The target is a DUF1697 domain-containing protein.

Target sequence: MNDYVALLHSIVLGPGKRLIMADLRALAEELGFAECKTLVATGNLVFCAEAAPVREIEDRLERAFETRFGRHVDILVRSGRDWLKLAADNPFPHGNPPDVCVRVMREPLDENVLGLFDKSRQREEVAVVGGDLWIDFRGKPSESRLLSVLTTKRLGIGTTRNANTVNGLAEMLR

Starting minibinder: GIEELKKEVMRVLREKGVPETFRDAFEEFMEVASERTIYNALQKIKKLDRDGIRKLIAKLYYAYLIF

Computed backbone of the complex, before any changes:
């Protein structure tokens, strides 16, 4: 049995309909996952399961999600061990946690993607660590020009979480 | 429907001279937003200049796609 973290790219199901975290936990339980817990209401799940490749777990969750809720959502999975490492390897540990974010990638990024930020970056700092993209916005993220580069079209499939969420999930694994 | 609304949004964004990266970000936002939210955003976009639209897109993207 291993611990895992799953992150939904979206919780919107339709007009005026958002995914309820109790239903997310129930979906995971129907797949045979144990000790299912959620952090906040934004699609962050922790659970225990027999060891499997994370791509297999992502596929199982995505297919079950679409069957139950009628739409596809990208779901990114990491083992508990890899999540603890991701959290520990935050290159901006002294930044303001709501202003520090990581895009958790399905396919690892090469450092050469940092060039995409050159024309848009002002005070922000960016780094690729373990194939994931970290940003310290050093100010309000909603005012940053970098948000236009943080897209699936530019970077590939992934989903973004701030450092409070990253650390909160890490605490749930301990 | 929602597909006609999305096409209208993209037409208006191009007409307003919004850079491609911000148009792409708004398109991704529209994949996770409700039709009502998209419609309300379009009404705001029609009243804003290019810089105001960029700021609105960043704000909406942050609110809907960063957790």
């Amino acid at each position: 049995m291993n611990d895992y973290v799953a992150l939904l790219h979206s919780i919107v199901l339709g007009p005026g309909k958002r995914l309820i975290m109790a239903d997310l936990r129930a979906l995971a339980e129907e797949l045979g996952f144990a000790e299912c817990k959620t952090l906040v209401a934004t699609g962050n799940l922790v659970f225990c399961a027999e060891a499997a490749p994370v791509r297999e777990i992502e596929d199982r969750l995505e297919r079950a999600f679409e069957t139950r809720f009628g739409r596809h959502v990208d779901i990114l999975v990491r083992s508990g061990r890899d999540w603890l490492k991701l959290a520990a390897d935050n290159p901006f540990p002294h930044g303001n946690p709501p202003d520090v974010c990581v895009r958790v990638m399905r396919e690892p990024l090469d450092e050469n993607v940092l060039g995409l930020f050159d024309k848009s970056r002002q005070r922000e700092e960016v780094a690729v660590v373990g194939g994931d993209l970290w940003i310290d916005f050093r100010g309000k993220p909603s005012e940053s020009r970098l948000l236009s580069v943080l897209t699936t079209k530019r970077l590939g499939i992934g989903t973004t979480r701030n450092a409070n969420t990253v650390n909160g999930l890490a605490e749930m694994l301990r | 429907g929602i597909e006609e609304l999305k096409k209208e949004v993209m037409r208006v964004l191009r007409e307003k001279g919004v850079p491609e990266t911000f148009r792409d970000a708004f398109e991704e936002f529209m994949e996770v937003a409700s039709e009502r939210t998209i419609y309300n955003a379009l009404q705001k976009i029609k009243k804003l200049d290019r810089d105001g639209i960029r700021k609105l897109i960043a704000k909406l993207y942050y609110a809907y796609l960063i957790f």

Every structure and outcome here reflects a computer model's view of the interface, not a laboratory measurement.

The first trial changes the binder's alanine 25 to glycine and lysine 55 to arginine. Ala25, in the second helix, rests on target Ser148, while Lys55, in the fourth, grazes target Ser142. With these edits introduced, predicted affinity falls sharply relative to the starting design, our baseline. No reliable binding arrangement emerges. Glycine removes a packing methyl group and tends to weaken helices, so it is the likelier culprit, though the edits are not separated.

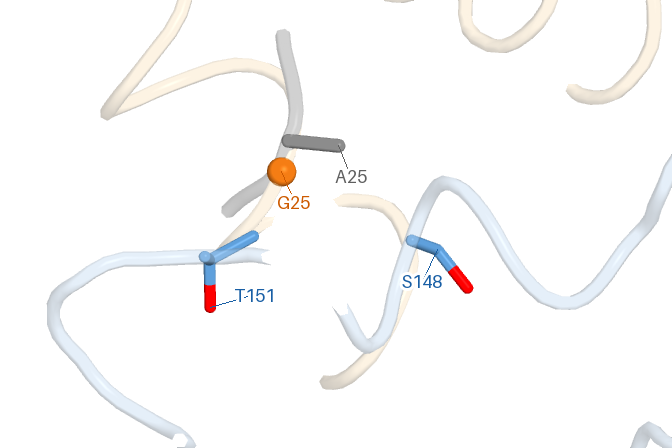
Alanine 25 to glycine near target Ser148 and Thr151, with old side chains gray, new ones orange and target residues blue. Here and below, any dashes link polar atoms that lie close in one sampled model; a bond that most other predictions lack is treated as absent in the text.

The next trial changes tyrosine 62 to asparagine and phenylalanine 67 to alanine. Tyr62, in the fourth helix, lies against target Pro141 and Ser142. The terminal Phe67 packs against target Thr42 and Arg161, and its backbone hydrogen-bonds to Thr160, Asn162 and Thr165. This mutant should bind much less avidly than the baseline. Both replacements keep their packing partners, although the Asn162 bond disappears. Small side chains probably bury far less surface than the rings did.

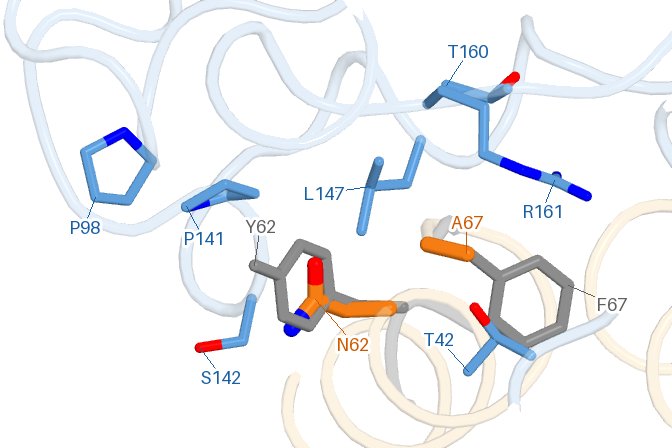
Tyrosine 62 to asparagine and phenylalanine 67 to alanine, with target Pro141, Ser142, Thr42 and Arg161.

Glutamate 28 to asparagine comes with glutamate 31 to leucine, both in the second helix. Glu28 hydrogen-bonds to target His9 and Thr152 and packs against Thr151, while Glu31 bonds through its backbone to target Arg71. Next to the baseline, the variant is predicted to bind far worse. Its placement on the target becomes uncertain. Asparagine, shorter and uncharged, plausibly cannot maintain Glu28's hydrogen bonds.

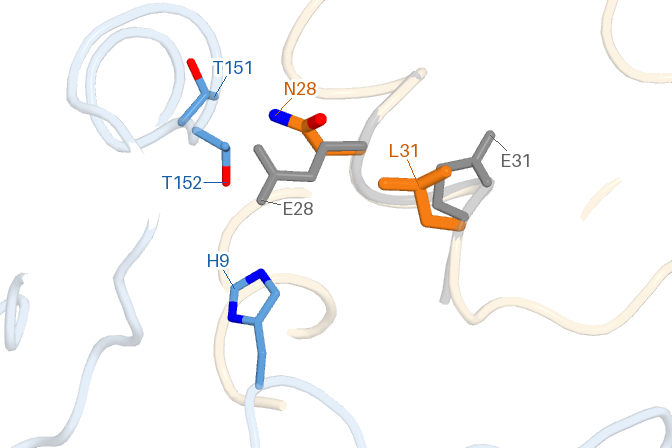
Glutamate 28 to asparagine and glutamate 31 to leucine, overlaid on the earlier design's pose beside target His9, Thr151 and Thr152.

Now come alanine 58 to methionine and tyrosine 62 to methionine. Ala58, in the fourth helix, only skims target Ser142, Ser144 and Leu147, while Tyr62 covers Pro141 and Ser142. The binding outlook is likely negative. Met58 reaches target Leu147 and Ser148, and Met62 trades Pro141 for Leu147. The binder shifts, gaining backbone hydrogen bonds but losing packing along its second helix. Losing the ring against the proline may contribute.

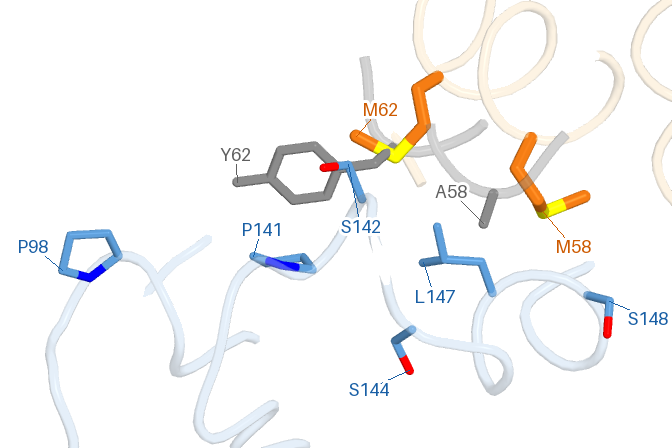
Alanine 58 to methionine and tyrosine 62 to methionine, with target Pro141, Ser142, Leu147 and Ser148.

Glutamate 20 to serine is paired with phenylalanine 67 to glutamate. Glu20, in the second helix, just brushes target Arg154, and Phe67 sits against Thr42 and Arg161. With this pair introduced, computed affinity falls. Ser20 hydrogen-bonds to Arg154, but Glu67 keeps only the backbone bond to target Asn162. A carboxylate seems a poor substitute for the ring, even with an arginine nearby.

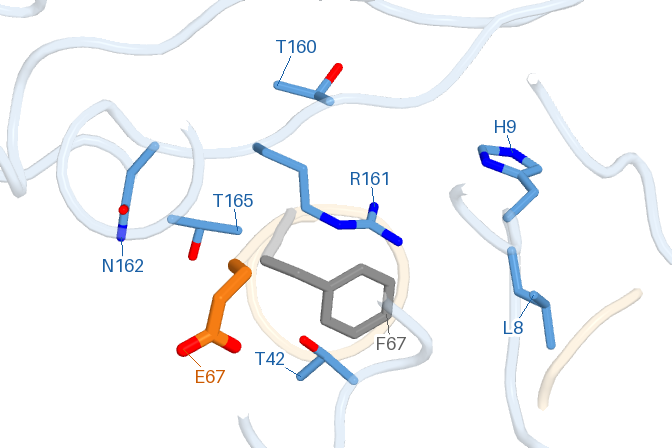
Phenylalanine 67 to glutamate, with target Thr42, Thr160, Arg161 and Asn162.

The following trial changes tyrosine 62 to leucine and tyrosine 64 to aspartate. Tyr62 packs against target Pro141 and Ser142, while Tyr64 has only glancing contact with Arg18. The mutant is expected to bind much less avidly than the baseline. The model cannot settle on a bound position. Two rings vanish together, and aspartate is a poor helix former, so either packing or folding could suffer.

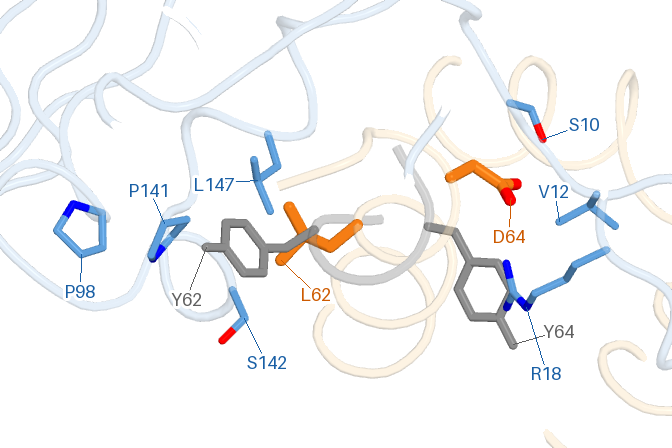
Tyrosine 62 to leucine and tyrosine 64 to aspartate, with target Pro141, Ser142, Val12 and Arg18.

Glutamate 31 to glutamine and tyrosine 62 to phenylalanine are conservative edits, affecting the backbone bond to target Arg71 and the ring against Pro141 and Ser142, respectively. Compared with the baseline, this variant is modelled to bind worse. Gln31 keeps the bond, while Phe62 retains Pro141 but loses Ser142. Tyrosine's hydroxyl may help seat the ring, although removing a negative charge near Arg71 could also matter.

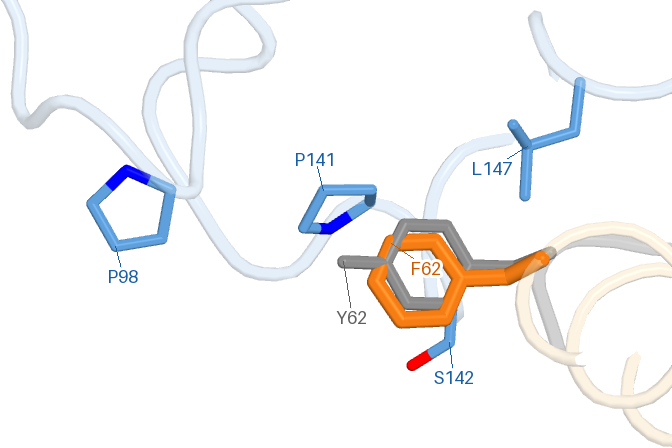
Tyrosine 62 to phenylalanine, with target Pro141, Ser142 and Leu147.

Next are valine 32 to leucine and phenylalanine 67 to valine. Val32, in the second helix, leans on target Ser10, and Phe67 on Thr42 and Arg161. The outlook for binding is likely unfavorable. Val67 keeps those packing partners, but Leu32 makes only faint contacts, and the binder's Glu28 loses its bond to target His9. The larger leucine may disturb its neighbors, while valine offers less surface than a ring.

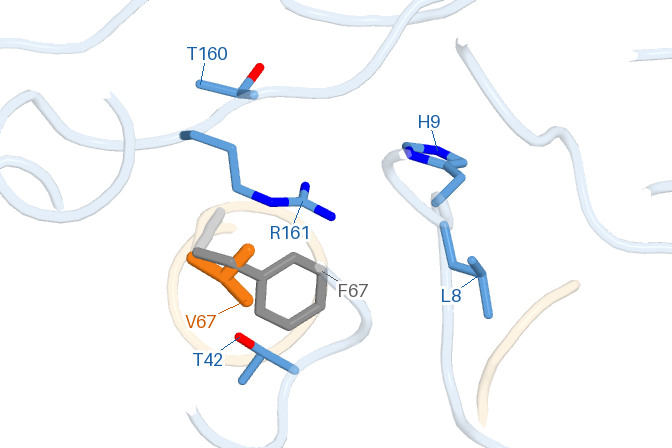
Phenylalanine 67 to valine, with target Thr42, Thr160 and Arg161.

Glutamate 31 to arginine accompanies valine 32 to isoleucine. The original residues supply the backbone bond to target Arg71 and the packing against Ser10. With these edits in place, predicted affinity drops. Both contacts fade, and the bond from binder Glu28 to target His9 again disappears. This suggests little room for growth at position 32, and Arg31 may also repel Arg71.

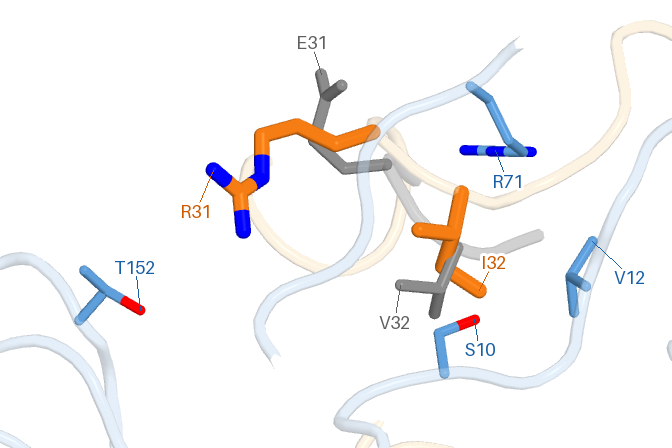
Glutamate 31 to arginine and valine 32 to isoleucine, with target Ser10, Val12 and Arg71.

Another trial changes glutamate 20 to arginine and phenylalanine 67 to glutamine. Glu20 lies at the edge of target Arg154, and Phe67 against Thr42 and Arg161. This mutant should bind less avidly than the baseline. Arg20 finds no lasting partner, and Gln67 holds only the backbone bond to target Thr160. A new salt bridge between binder Glu27 and target Lys153 apparently cannot make up for the missing packing.

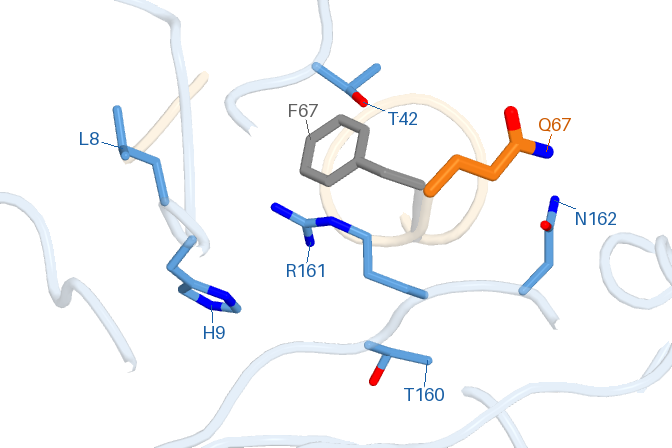
Phenylalanine 67 to glutamine, with target Thr42, Thr160 and Arg161.

Leucine 65 to phenylalanine is combined with phenylalanine 67 to histidine. Leu65, late in the fourth helix, contacts target His9, while Phe67 rests on Thr42 and Arg161. Against the baseline, the variant is predicted to bind far better, and both edits are carried forward. Phe65 still meets His9, and His67 retains the packing and the backbone bonds to target Thr160 and Thr165, though not Asn162. The contacts do not explain so large a gain. Phenylalanine may cover His9 more fully, and histidine may offer a ring better suited to polar surroundings.

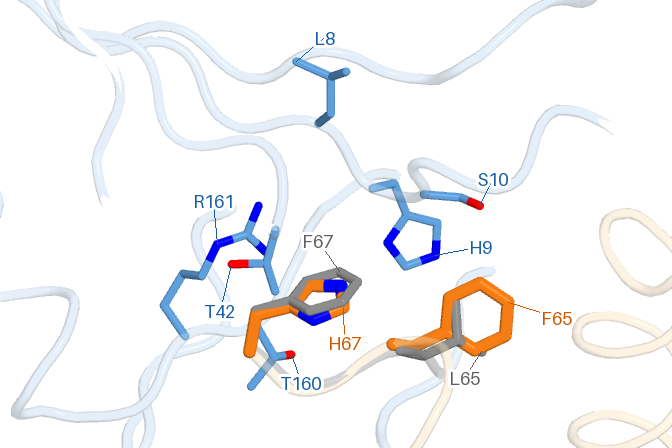
Leucine 65 to phenylalanine and phenylalanine 67 to histidine, with target His9, Thr42, Thr160 and Arg161.

On this baseline come arginine 54 to glutamate and tyrosine 61 to phenylalanine, both in the fourth helix. Arg54 presses against the similarly charged target Arg145. Tyr61 packs on target Leu150 and Thr151 and hydrogen-bonds to the Leu150 backbone. The binding outlook is likely positive, and this variant becomes the baseline. Glu54 forms a salt bridge with Arg145, while Phe61 keeps the packing without the hydrogen bond. Turning repulsion into attraction is the probable benefit, though neither edit is tested alone.

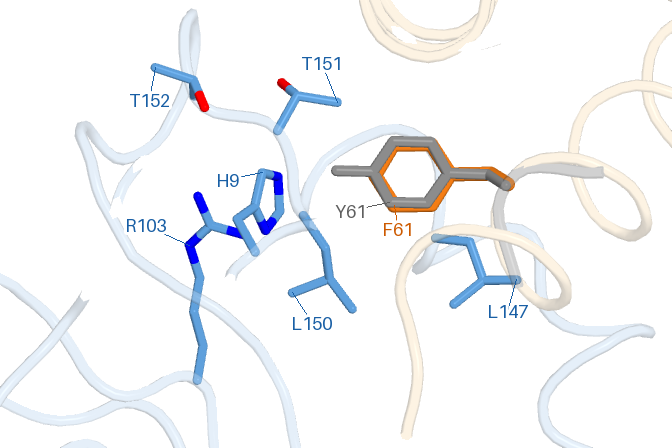
Tyrosine 61 to phenylalanine, with target Leu147, Leu150 and Thr151.

Phenylalanine 22 to glutamate comes with alanine 25 to asparagine. Phe22, in the second helix, lies across target Arg145 and Ser148, and Ala25 now only grazes Ser148 and Thr151. With these edits introduced, computed affinity falls steeply. Asn25 gains packing and a bond to the target's Leu147 backbone, but Glu22 loses Arg145, and the salt bridges from binder Glu20 and Glu54 break. Polar replacements here probably unsettle the fit around Ser148.

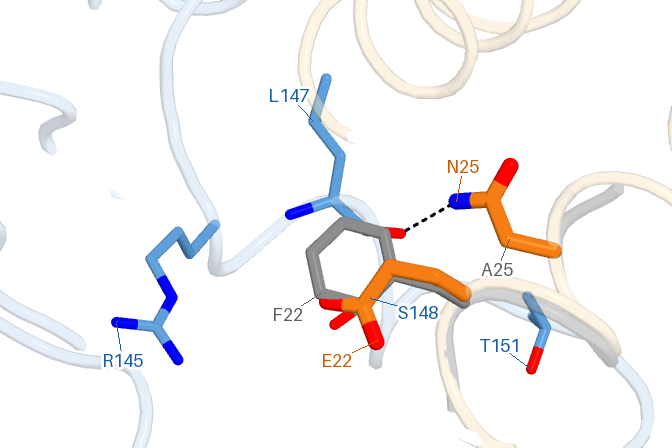
Phenylalanine 22 to glutamate and alanine 25 to asparagine, with target Arg145, Leu147, Ser148 and Thr151.

Next come threonine 21 to isoleucine and isoleucine 66 to phenylalanine. Thr21, in the second helix, hydrogen-bonds to target Ser148 and touches Arg154. Ile66, in the tail, packs against target Leu147 and Thr160. The mutant is expected to bind less avidly than the baseline. Ile21 gives up the hydrogen bond and adds target Val149, while Phe66 also reaches Cys101, Phe137 and Leu150. Yet binder Glu20 loses its salt bridge and Phe22 leaves target Arg145, suggesting that the added bulk displaces useful contacts.

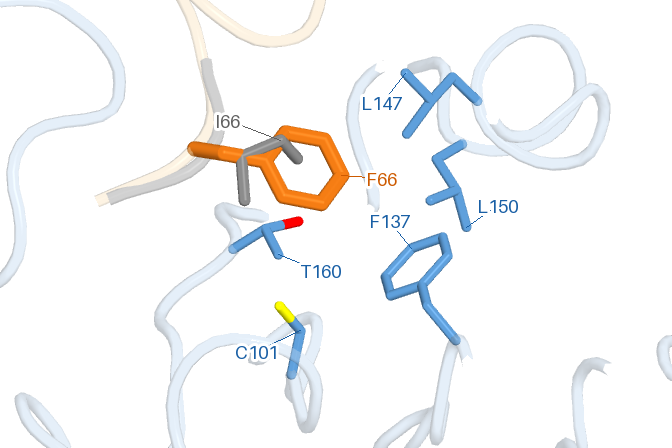
Isoleucine 66 to phenylalanine, with target Cys101, Phe137, Leu147, Leu150 and Thr160.

Glutamate 20 to tyrosine is paired with alanine 58 to valine. In this baseline, Glu20 forms a salt bridge with target Arg154, while Ala58 hardly reaches Ser142, Ser144 and Leu147. The variant is predicted to bind about as well as the baseline and is not kept. Tyr20 packs against Arg154 and hydrogen-bonds to it, and Val58 closes up against target Ser142, Glu143, Ser144 and Leu147. These gains may just offset the lost salt bridge.

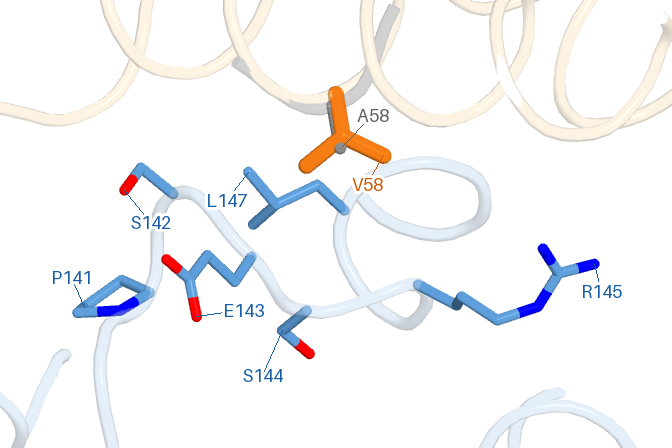
Alanine 58 to valine, with target Ser142, Glu143, Ser144 and Leu147.

Glutamate 20 to arginine now appears with phenylalanine 22 to alanine. Glu20 pairs with target Arg154, and Phe22 covers Arg145 and Ser148. Here the binding outlook is likely negative. Both replacements scarcely contact the target, and binder Thr21 loses its hold on target Ser148. Like charges at position 20 and a gap at position 22 could each contribute.

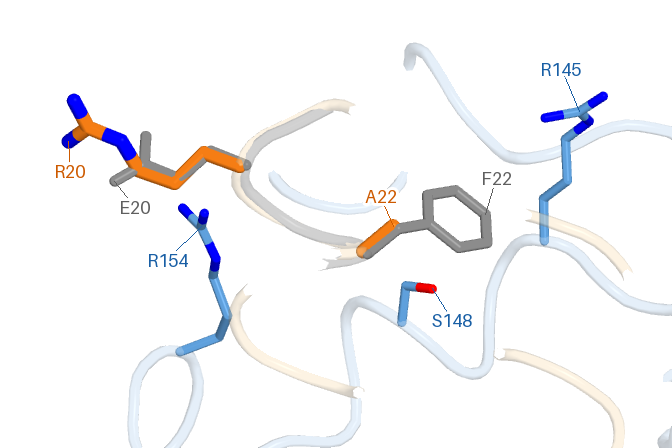
Glutamate 20 to arginine and phenylalanine 22 to alanine, with target Arg145, Ser148 and Arg154.

Threonine 21 to phenylalanine is tried with alanine 58 to leucine. Thr21 hydrogen-bonds to target Ser148 and packs on Arg154, while Ala58 skims Ser142, Ser144 and Leu147. With these edits introduced, predicted affinity rises, and both are kept. Phe21 spreads across target Ser148, Val149 and Arg154, and Leu58 packs against Ser144, Arg145 and Leu147. Extra buried surface probably outweighs the lost hydrogen bond, this time with the Glu20 salt bridge intact.

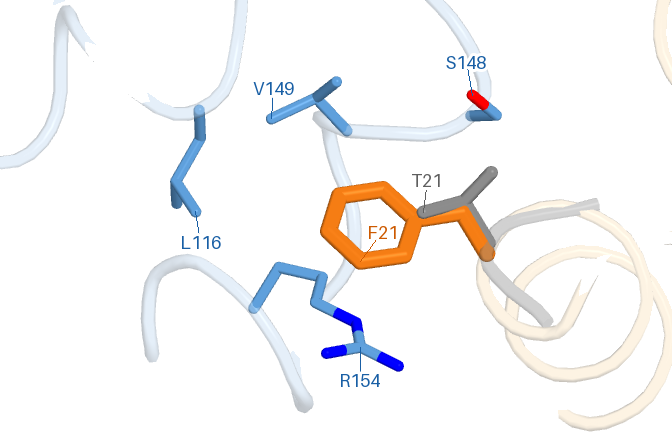
Threonine 21 to phenylalanine, with target Leu116, Ser148, Val149 and Arg154.

That variant is the best overall, predicted to bind far better than the starting design: GIEELKKEVMRVLREKGVPEFFRDAFEEFMEVASERTIYNALQKIKKLDRDGIEKLILKLFYAYFIH

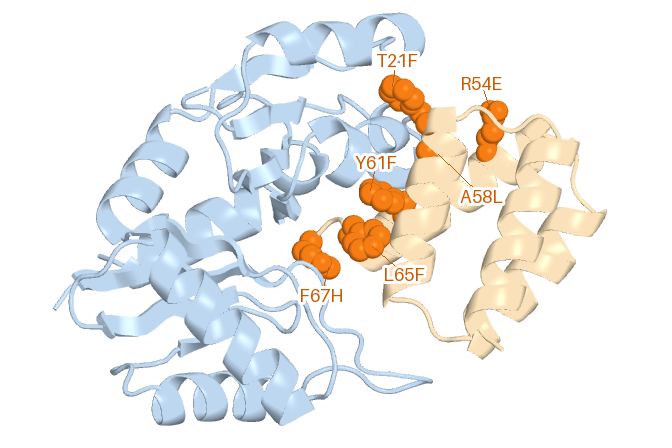
The final complex, target pale blue and binder pale orange, with side chains that differ from the start as orange spheres.

The predictions favor a binder that surrounds the target's Arg145 to Arg154 stretch with nonpolar packing and complementary charge, although paired edits make each position's contribution an inference. On the binder, Phe21, Phe22, Leu58, Phe61 and Ile66 supply the packing. Glu20 and Asp24 face target Arg154, with Asp24 also pairing with Lys153, and Glu54 meets Arg145. Binder Glu28 provides hydrogen bonds to target His9 and Thr152. The favored design also has tyrosine at position 62 against target Pro141 and Ser142, phenylalanine at 65 against His9, and histidine at 67 against Thr42 and Arg161, with its backbone bonded to Thr160.

The predictions argue against placing arginine opposite the target's arginines, giving up the rings at binder positions 22 and 67, or replacing Ala25, Glu28 or Tyr62. Added bulk looks useful at 21 and 58 but unhelpful at 32 and 66, so extra contacts appear worthwhile chiefly when the neighboring interactions survive.